Mutating an antibody Fv against a ricin B-type lectin domain

The target is the ricin B-type lectin domain of Ricinus communis agglutinin: TQPFVTTIVGLYGMCLQANSGKVWLEDCTSEKAEQQWALYADGSIRPQQNRDNCLTTDANIKGTVVKILSCGPASSGQRWMFKNDGTILNLYNGLVLDVRRSDPSLKQIIVHPFHGNLNQIWLPL

The starting Fv, its heavy chain (HC) and light chain (LC) each numbered sequentially: VH: QVQLQQSGPRLVRPSQTLSLTCAISGDSSNPRRYAWSWIRQSPSRGLEWLGRTRNLRSPTNDYAVSVKSRITVNPDTSRNQFTLQLNSVTPEDTALYYCARQDLFGGGTAFDYWGQGTLVTVSS VL: QSALTQPASVSGSPGQSITISCTGTSSDDEYYNFVSWYQQHPDKAPKVLLYDVSRRPSGVSSRFSGSKSGNTASLTISGLQAEDQADYHCSSGGSNGQIVFGGGTKLTVL

A model of the two together, with the target as the first chain:
Amino acid sequence: TQPFVTTIVGLYGMCLQANSGKVWLEDCTSEKAEQQWALYADGSIRPQQNRDNCLTTDANIKGTVVKILSCGPASSGQRWMFKNDGTILNLYNGLVLDVRRSDPSLKQIIVHPFHGNLNQIWLPL
Amino acid sequence: QVQLQQSGPRLVRPSQTLSLTCAISGDSSNPRRYAWSWIRQSPSRGLEWLGRTRNLRSPTNDYAVSVKSRITVNPDTSRNQFTLQLNSVTPEDTALYYCARQDLFGGGTAFDYWGQGTLVTVSS
Amino acid sequence: QSALTQPASVSGSPGQSITISCTGTSSDDEYYNFVSWYQQHPDKAPKVLLYDVSRRPSGVSSRFSGSKSGNTASLTISGLQAEDQADYHCSSGGSNGQIVFGGGTKLTVL
Repeated sequence: TQPFVTTIVGLYGMCLQANSGKVWLEDCTSEKAEQQWALYADGSIRPQQNRDNCLTTDANIKGTVVKILSCGPASSGQRWMFKNDGTILNLYNGLVLDVRRSDPSLKQIIVHPFHGNLNQIWLPL
Repeated sequence: QVQLQQSGPRLVRPSQTLSLTCAISGDSSNPRRYAWSWIRQSPSRGLEWLGRTRNLRSPTNDYAVSVKSRITVNPDTSRNQFTLQLNSVTPEDTALYYCARQDLFGGGTAFDYWGQGTLVTVSS
Repeated sequence: QSALTQPASVSGSPGQSITISCTGTSSDDEYYNFVSWYQQHPDKAPKVLLYDVSRRPSGVSSRFSGSKSGNTASLTISGLQAEDQADYHCSSGGSNGQIVFGGGTKLTVL
């Protein structure tokens, strides 16, 4: 089946953006290609501009910065679940997507243990 | 612009269920963006968050540990309102009850709009 | 979740600056930066003064400022005015989606 293409809105109403292998929150801009994500049934989250690349955490340590790498096997930290509580859970390390220090200006998205504050809440639109 | 209007009984007997309603009116352009809470205030305990409902991806409720076994917060989207049910009340539940809104994407845990308050007395 | 401790009362004279503390907030930079402050006049609902430690909503005077160091958040009111006489409450986000309030501080303007 075809992936679901969406923007992903997070803290302060900003949009998840990918460029040059990095991921951060940026002010939402209508129809901006860098802010579009393809959500695949296998749990991968891929930049719409390059569907061979996957949102990745490559370590099982809180605070690891998430990045975009070539998509690999299921054990490669590239499978995510959009939970009903608003979090995006990494299926292999049990950590959730998190805006580092609740400060989008740092341009760092990390994985972190769940606590449910707003820097861990995401909405596909 | 947004207004929260509360209603419900002001006197409840011990062991009964306290029920309050909060009606939402005004400009709310994206309802999934907000969470809706009940907060109470008493002289002995100050402000106390009780619980909330939100519908970010599906209906989700969060409740304060102190009341978790007795509380239900119910959304009613068809009437643009939400309710509090607190079971098995005692005189310690006597308080001024507020409903309040939280903007999940606009300002952290802040409650930016509050209802007018309803003083509920629990007494035999 | 930890209780938030505020002084029961503070006082100041018109024109002075005063500070109200809120202790017990998390020192973990990763998730406990969501401290809010509320002003409450008698018989009124609380009104948000600050959120996310130091951010001011539109319409709130710049005389109100906030900071956080370690597990203590602070509200500072400069240029104290008679209208500032009110109760002040802090709140913080907690674990597992909890929200916690401080016990409140009564400000008296002398």

All structures and outcomes here are predicted by a model, not measured, and real binding may differ.

Problem 1. This mutant has alanine in place of HC Arg57, serine in place of LC Phe34 and glutamine in place of LC Gly97. Arg57 rests against target Phe82, Phe34 contacts target Leu11, Ser102 and Asn117 through Asn119, and Gly97 shares a backbone hydrogen bond with target His115. Could these mutations tighten the predicted hold?

Solution. No, the predicted hold is far looser, and no reliable pose emerges. Losing the well-surrounded Phe34 ring is a plausible cause, but the three mutations cannot be separated. The starting Fv remains the working design.

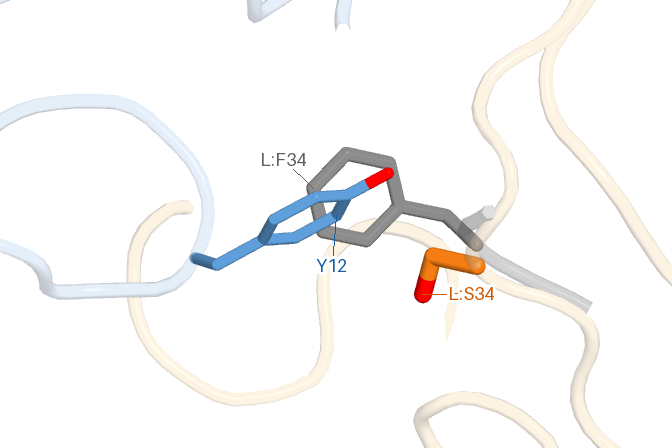
Serine in place of LC Phe34 near target Tyr12, with the old binder overlaid on the new pose, the old side chain gray, the new one orange and the target blue. Dashes in these pictures mark polar contacts in a single prediction; the text goes by what most predictions agree on, which may be fewer bonds.

Problem 2. LC Glu30 touches target His112 and lies near the like charge of target Asp98. Indicate whether glutamine in place of Glu30 raises, lowers or preserves predicted binding.

Solution. It lowers predicted binding and is dropped. Gln30 gains a hydrogen bond to His112, but LC Asp52 loses its bond to target Tyr12. The negative charge may be useful despite Asp98, since target Arg100 and Arg101 are also close.

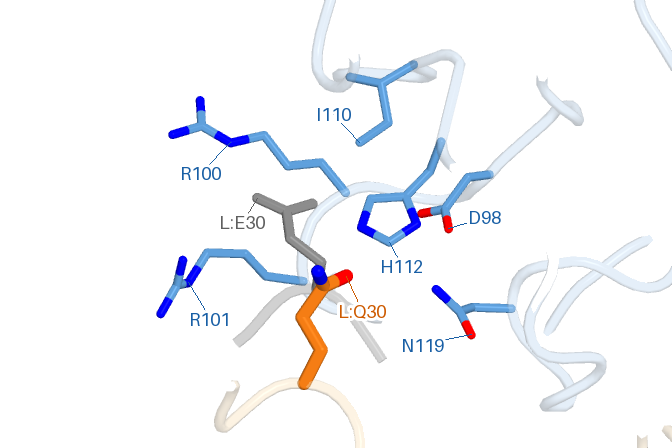
Glutamine in place of LC Glu30, near target Asp98, Arg100, Arg101 and His112.

Problem 3. HC Arg32 leans on target Leu123, and LC Asp52 hydrogen-bonds to target Tyr12. Can you assess whether leucine in place of each makes a better or worse predicted binder?

Solution. The prediction is a far worse binder, with no dependable pose, so neither mutation stays. Leucine cannot replace the Asp52 hydrogen bond, which may matter, though either change could be responsible.

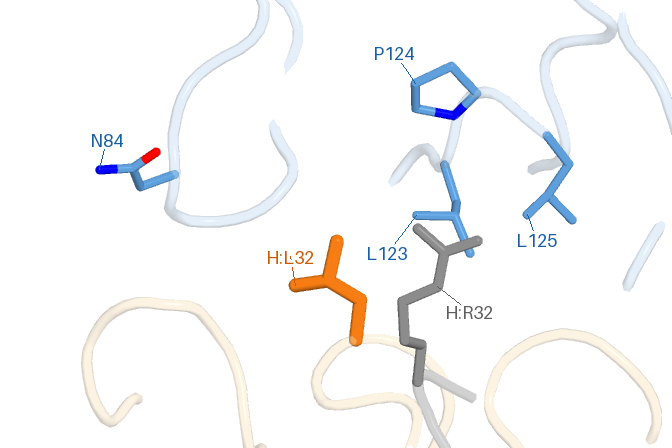
Leucine in place of HC Arg32, near target Leu123, Pro124 and Leu125.

Problem 4. LC Gly97 meets target His115 backbone to backbone. Would the Fv be expected to bind better or worse with tyrosine in place of Gly97?

Solution. Probably worse, by the prediction, and the working design stands. Tyr97 keeps the backbone bond, hydrogen-bonds to target Asp85 and touches target Phe114 and Gly116. However, HC bonds to target Asn84 shift or vanish, so the large ring may unsettle its neighbors.

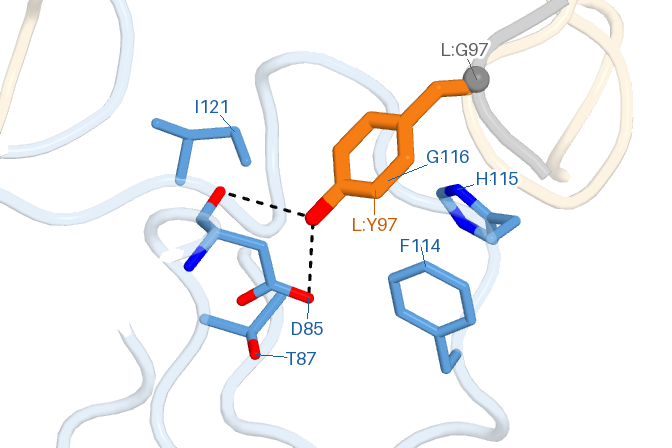
Tyrosine in place of LC Gly97, near target Asp85, Phe114 and His115.

Problem 5. LC Gly97 offers target His115 only its backbone. Does glutamine in place of Gly97 sacrifice predicted binding strength?

Solution. No, predicted strength is roughly preserved, though the mutation is not adopted. Gln97 retains the backbone bond and reaches target Phe114, while HC Thr60 loses its bond to target Asn84. This tolerance suggests that mutant 1 suffers mainly from one or both of its other mutations.

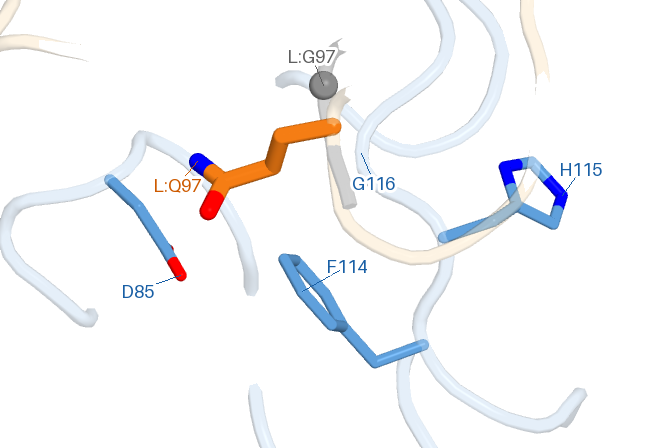
Glutamine in place of LC Gly97, near target Phe114 and His115.

Problem 6. Take lysine in place of HC Arg54, isoleucine in place of LC Tyr31 and arginine in place of LC Asn96. Arg54 hydrogen-bonds to the backbone of target Asp85, Tyr31 lies against target His115, and Asn96 grazes target Phe114 and His115. True or false: this mutant is predicted to bind less well than the working design.

Solution. False; it is predicted to bind about as well, and the working design is unchanged. Lys54 touches Asp85 without the hydrogen bond, Ile31 contacts target His112 and His115, and Arg96 meets Phe114 and bonds to His115 through the backbone. Gains and losses may cancel.

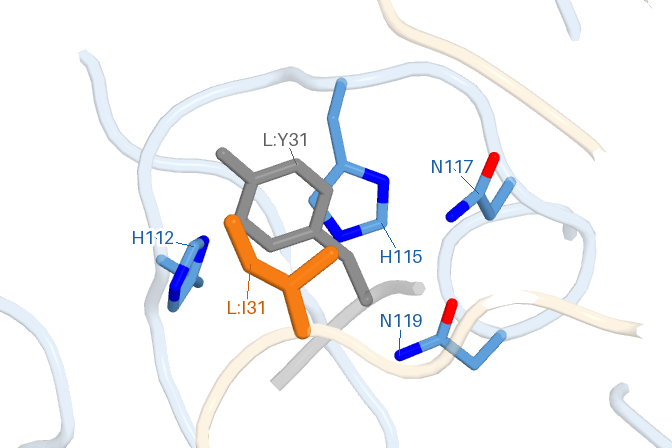
Isoleucine in place of LC Tyr31, near target His112 and His115.

Problem 7. HC Arg57, in CDR-H2, sits against target Phe82. Could histidine in place of Arg57 give a tighter modelled hold?

Solution. No, the modelled hold loosens, so arginine stays. His57 bonds to the backbone of target Lys83 and touches target Asn84, Gly86, Leu123 and Pro124. Yet the Phe82 contact disappears, as do hydrogen bonds from other binder residues to target Asp85 and Arg101. Seating the ring may disturb the wider fit.

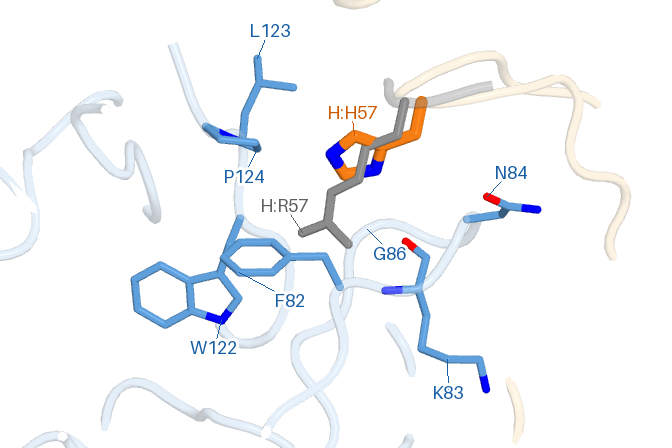
Histidine in place of HC Arg57, near target Phe82, Lys83, Asn84 and Leu123.

Problem 8. LC Asn96, in CDR-L3, only brushes target Phe114 and His115. Indicate whether methionine in place of Asn96 raises, lowers or preserves computed binding.

Solution. It lowers computed binding and is set aside. Met96 makes the same contacts as Arg96 in mutant 6, while HC Ser58 and Thr60 both lose hydrogen bonds to target Asn84. Those losses may outweigh the local gain.

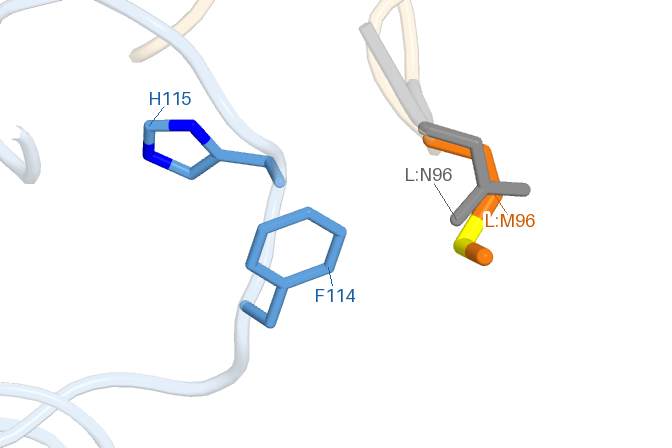
Methionine in place of LC Asn96, near target Phe114 and His115.

Problem 9. Consider arginine in place of HC Gly107 and aspartate in place of LC Glu30. Gly107, in CDR-H3, has no lasting target contact, while Glu30 touches target His112 near Asp98. Would you judge this a better or worse predicted binder?

Solution. It is a far better predicted binder and becomes the working design. Arg107 forms a salt bridge with target Asp27. The shorter Asp30 keeps its charge but withdraws from Asp98, only skimming target Arg101 and His112. Both the new attraction and the eased repulsion could help, and neither is tested alone.

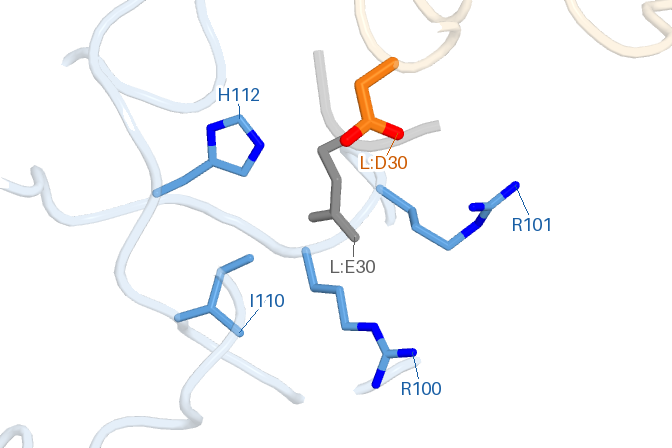
Aspartate in place of LC Glu30, near target Arg100, Arg101 and His112.

Problem 10. HC Phe105 nestles among target Val9, Gly10, Ile121, Trp122 and Leu123, with a backbone bond to Gly13, and HC Arg107 pairs with target Asp27. Would predicted binding be better or worse with leucine in place of Phe105 and tyrosine in place of Arg107?

Solution. Predicted binding is far worse, so both are discarded. Leu105 makes backbone bonds to target Tyr12 and Gly13 but packs only against Leu123, and Tyr107 hardly reaches Tyr12. Poorer filling of the hydrophobic patch, loss of the salt bridge, or both are likely responsible.

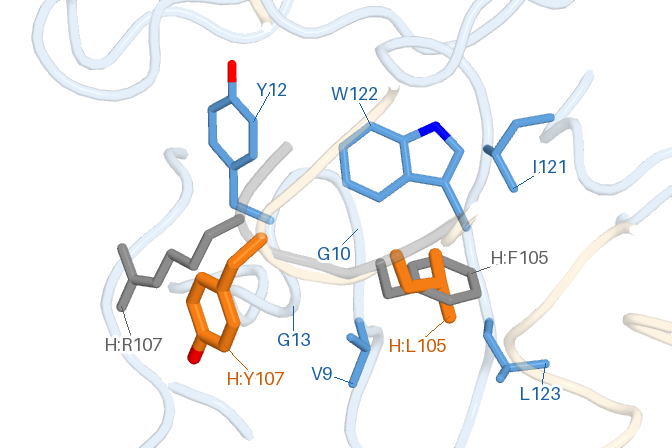
Leucine in place of HC Phe105 and tyrosine in place of HC Arg107, near target Val9, Tyr12, Trp122 and Leu123.

Problem 11. This mutant has methionine in place of HC Ala35, aspartate in place of LC Tyr31 and asparagine in place of LC Gly97. Ala35 makes no consistent target contact, Tyr31 rests on target His115, and Gly97 bonds to that residue's backbone. Do these mutations sacrifice predicted strength?

Solution. No, predicted strength improves, and all three enter the working design. Met35 reaches target Leu118, and Asn97 adds contact with target Phe114. Asp31 hydrogen-bonds to target His115 and Asn119 and to the backbone of target Arg101 and Ser102. This network may repay the cost of lying near target Asp98, although each mutation's share is unknown.

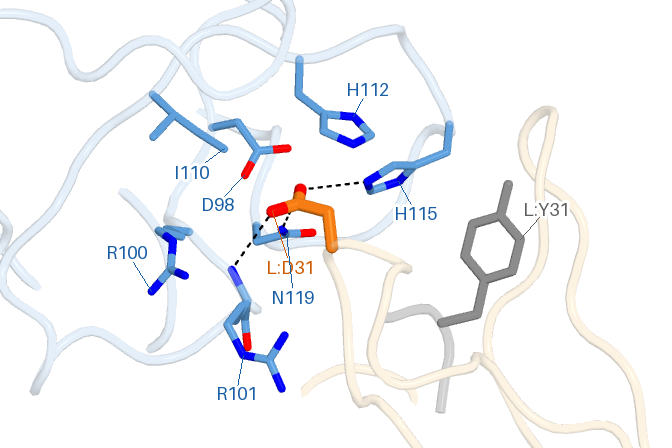
Aspartate in place of LC Tyr31 near target Asp98, Arg101, His115 and Asn119, with the old binder overlaid on the new pose.

Problem 12. Take alanine in place of HC Gly108, alanine in place of LC Gly93 and asparagine in place of LC Ser95. Gly108 has no stable target contact, while Gly93 and Ser95 just graze target Asn117 and His115, respectively. True or false: this mutant is expected to bind less well than the working design.

Solution. True; it is expected to bind far less well and is not kept. Ala93 now presses on Asn117, while Ala108 and Asn95 add nothing. HC Met35 loses target Leu118, and HC Ser58 loses target Asn84. The glycines may allow loop shapes or close packing that alanine hinders, but no single cause is isolated.

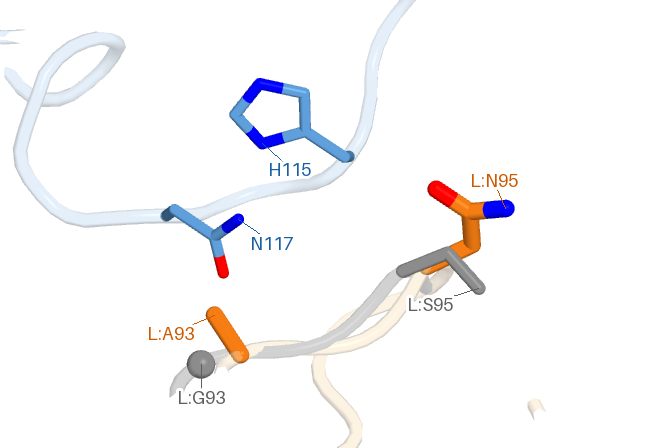
Alanine in place of LC Gly93 and asparagine in place of LC Ser95, near target His115 and Asn117.

Problem 13. Consider alanine in place of HC Met35, tyrosine in place of HC Arg57 and tyrosine in place of LC Asp31. Met35 touches target Leu118, Arg57 touches target Phe82 and Asn84, and Asp31 bonds to target Arg101, Ser102, His115 and Asn119. Could these mutations tighten the computed hold?

Solution. No, the computed hold is looser, and the working design stands. Tyr57 spreads over target Phe82 through Asn84, Gly86, Leu123 and Pro124 and bonds to the backbone of target Trp122. But Ala35 gives up Leu118, and Tyr31 merely touches His115. The two reversions may cost more than Tyr57 offers, if it helps at all.

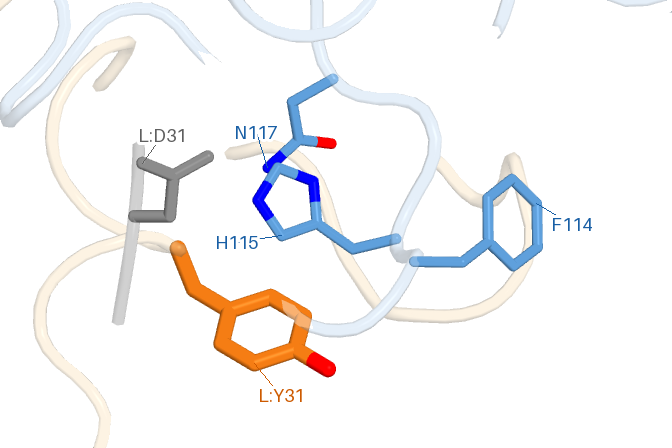
Tyrosine in place of LC Asp31 near target Phe114, His115 and Asn117, with the old binder overlaid on the new pose.

Problem 14. LC Asp31 bonds to target Arg101, Ser102, His115 and Asn119 while lying near the negative target Asp98. Indicate whether lysine in place of Asp31 raises, lowers or preserves predicted binding.

Solution. It lowers predicted binding greatly, so aspartate stays. Lys31 only touches His115 and forms no salt bridge with Asp98, while LC Tyr32 and Gly94 lose contact with target Asn117. This single mutation suggests that the short side chain's hydrogen bonds matter more than the nearby like charge.

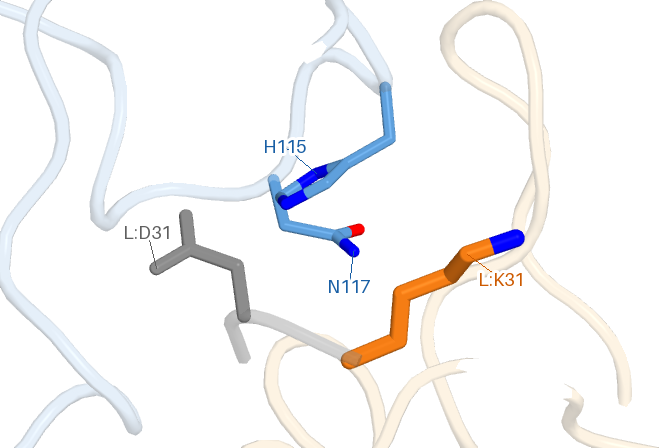
Lysine in place of LC Asp31 near target His115 and Asn117, with the old binder overlaid on the new pose.

Problem 15. HC Arg54 lies against target Asp85 and hydrogen-bonds to its backbone. Can you assess whether lysine in place of Arg54 makes a better or worse predicted binder?

Solution. It makes a slightly better predicted binder and is kept. Lys54 still touches Asp85 but lacks the hydrogen bond, and HC Thr60 trades its bond to target Asn84 for simple contact. These contacts do not explain the small gain.

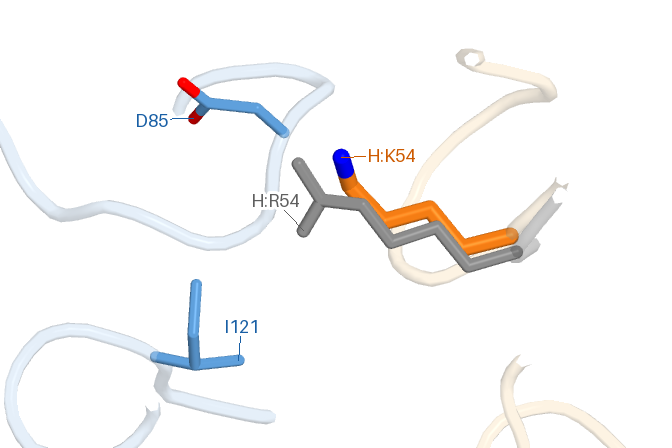
Lysine in place of HC Arg54, near target Asp85 and Ile121.

The best design overall carries HC Met35, Lys54 and Arg107 with LC Asp30, Asp31 and Asn97, and is predicted to bind far better than the start, in a confidently modelled interface: VH: QVQLQQSGPRLVRPSQTLSLTCAISGDSSNPRRYMWSWIRQSPSRGLEWLGRTKNLRSPTNDYAVSVKSRITVNPDTSRNQFTLQLNSVTPEDTALYYCARQDLFGRGTAFDYWGQGTLVTVSS VL: QSALTQPASVSGSPGQSITISCTGTSSDDDDYNFVSWYQQHPDKAPKVLLYDVSRRPSGVSSRFSGSKSGNTASLTISGLQAEDQADYHCSSGGSNNQIVFGGGTKLTVL

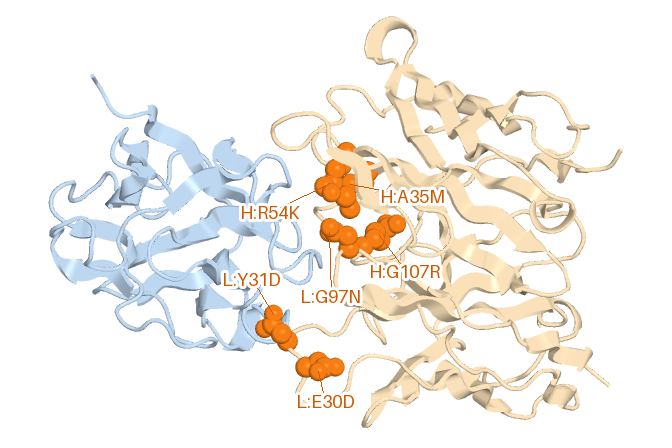
The final complex, with the target pale blue, the binder pale orange and side chains that differ from the start as orange spheres.

The predictions favor substantial hydrophobic side chains against the target's nonpolar patches: HC Phe105 on target Val9 and Leu123, HC Leu104 and Met35 on target Leu118, and LC Phe34 on target Leu11. They also favor well-placed polar groups: aspartate at LC 31 to bond with target His115 and Asn119, a short acid at LC 30, LC Asp52 for target Tyr12, and arginine at HC 107 for target Asp27. Much of this evidence comes from combined mutations, with LC Asp31 supported most directly.

The favored designs also keep CDR-L3 backbone bonds to target His115, arginine at HC 57 beside target Phe82, and the HC Ser58 bond to target Asn84, with lysine slightly preferred at HC 54. The predictions discourage lysine at LC 31, glutamine at LC 30, histidine at HC 57, methionine at LC 96 and probably tyrosine at LC 97, and suggest caution in enlarging HC Gly108 or LC Gly93. On this target, added local contacts often bring no predicted gain when established ones are lost elsewhere.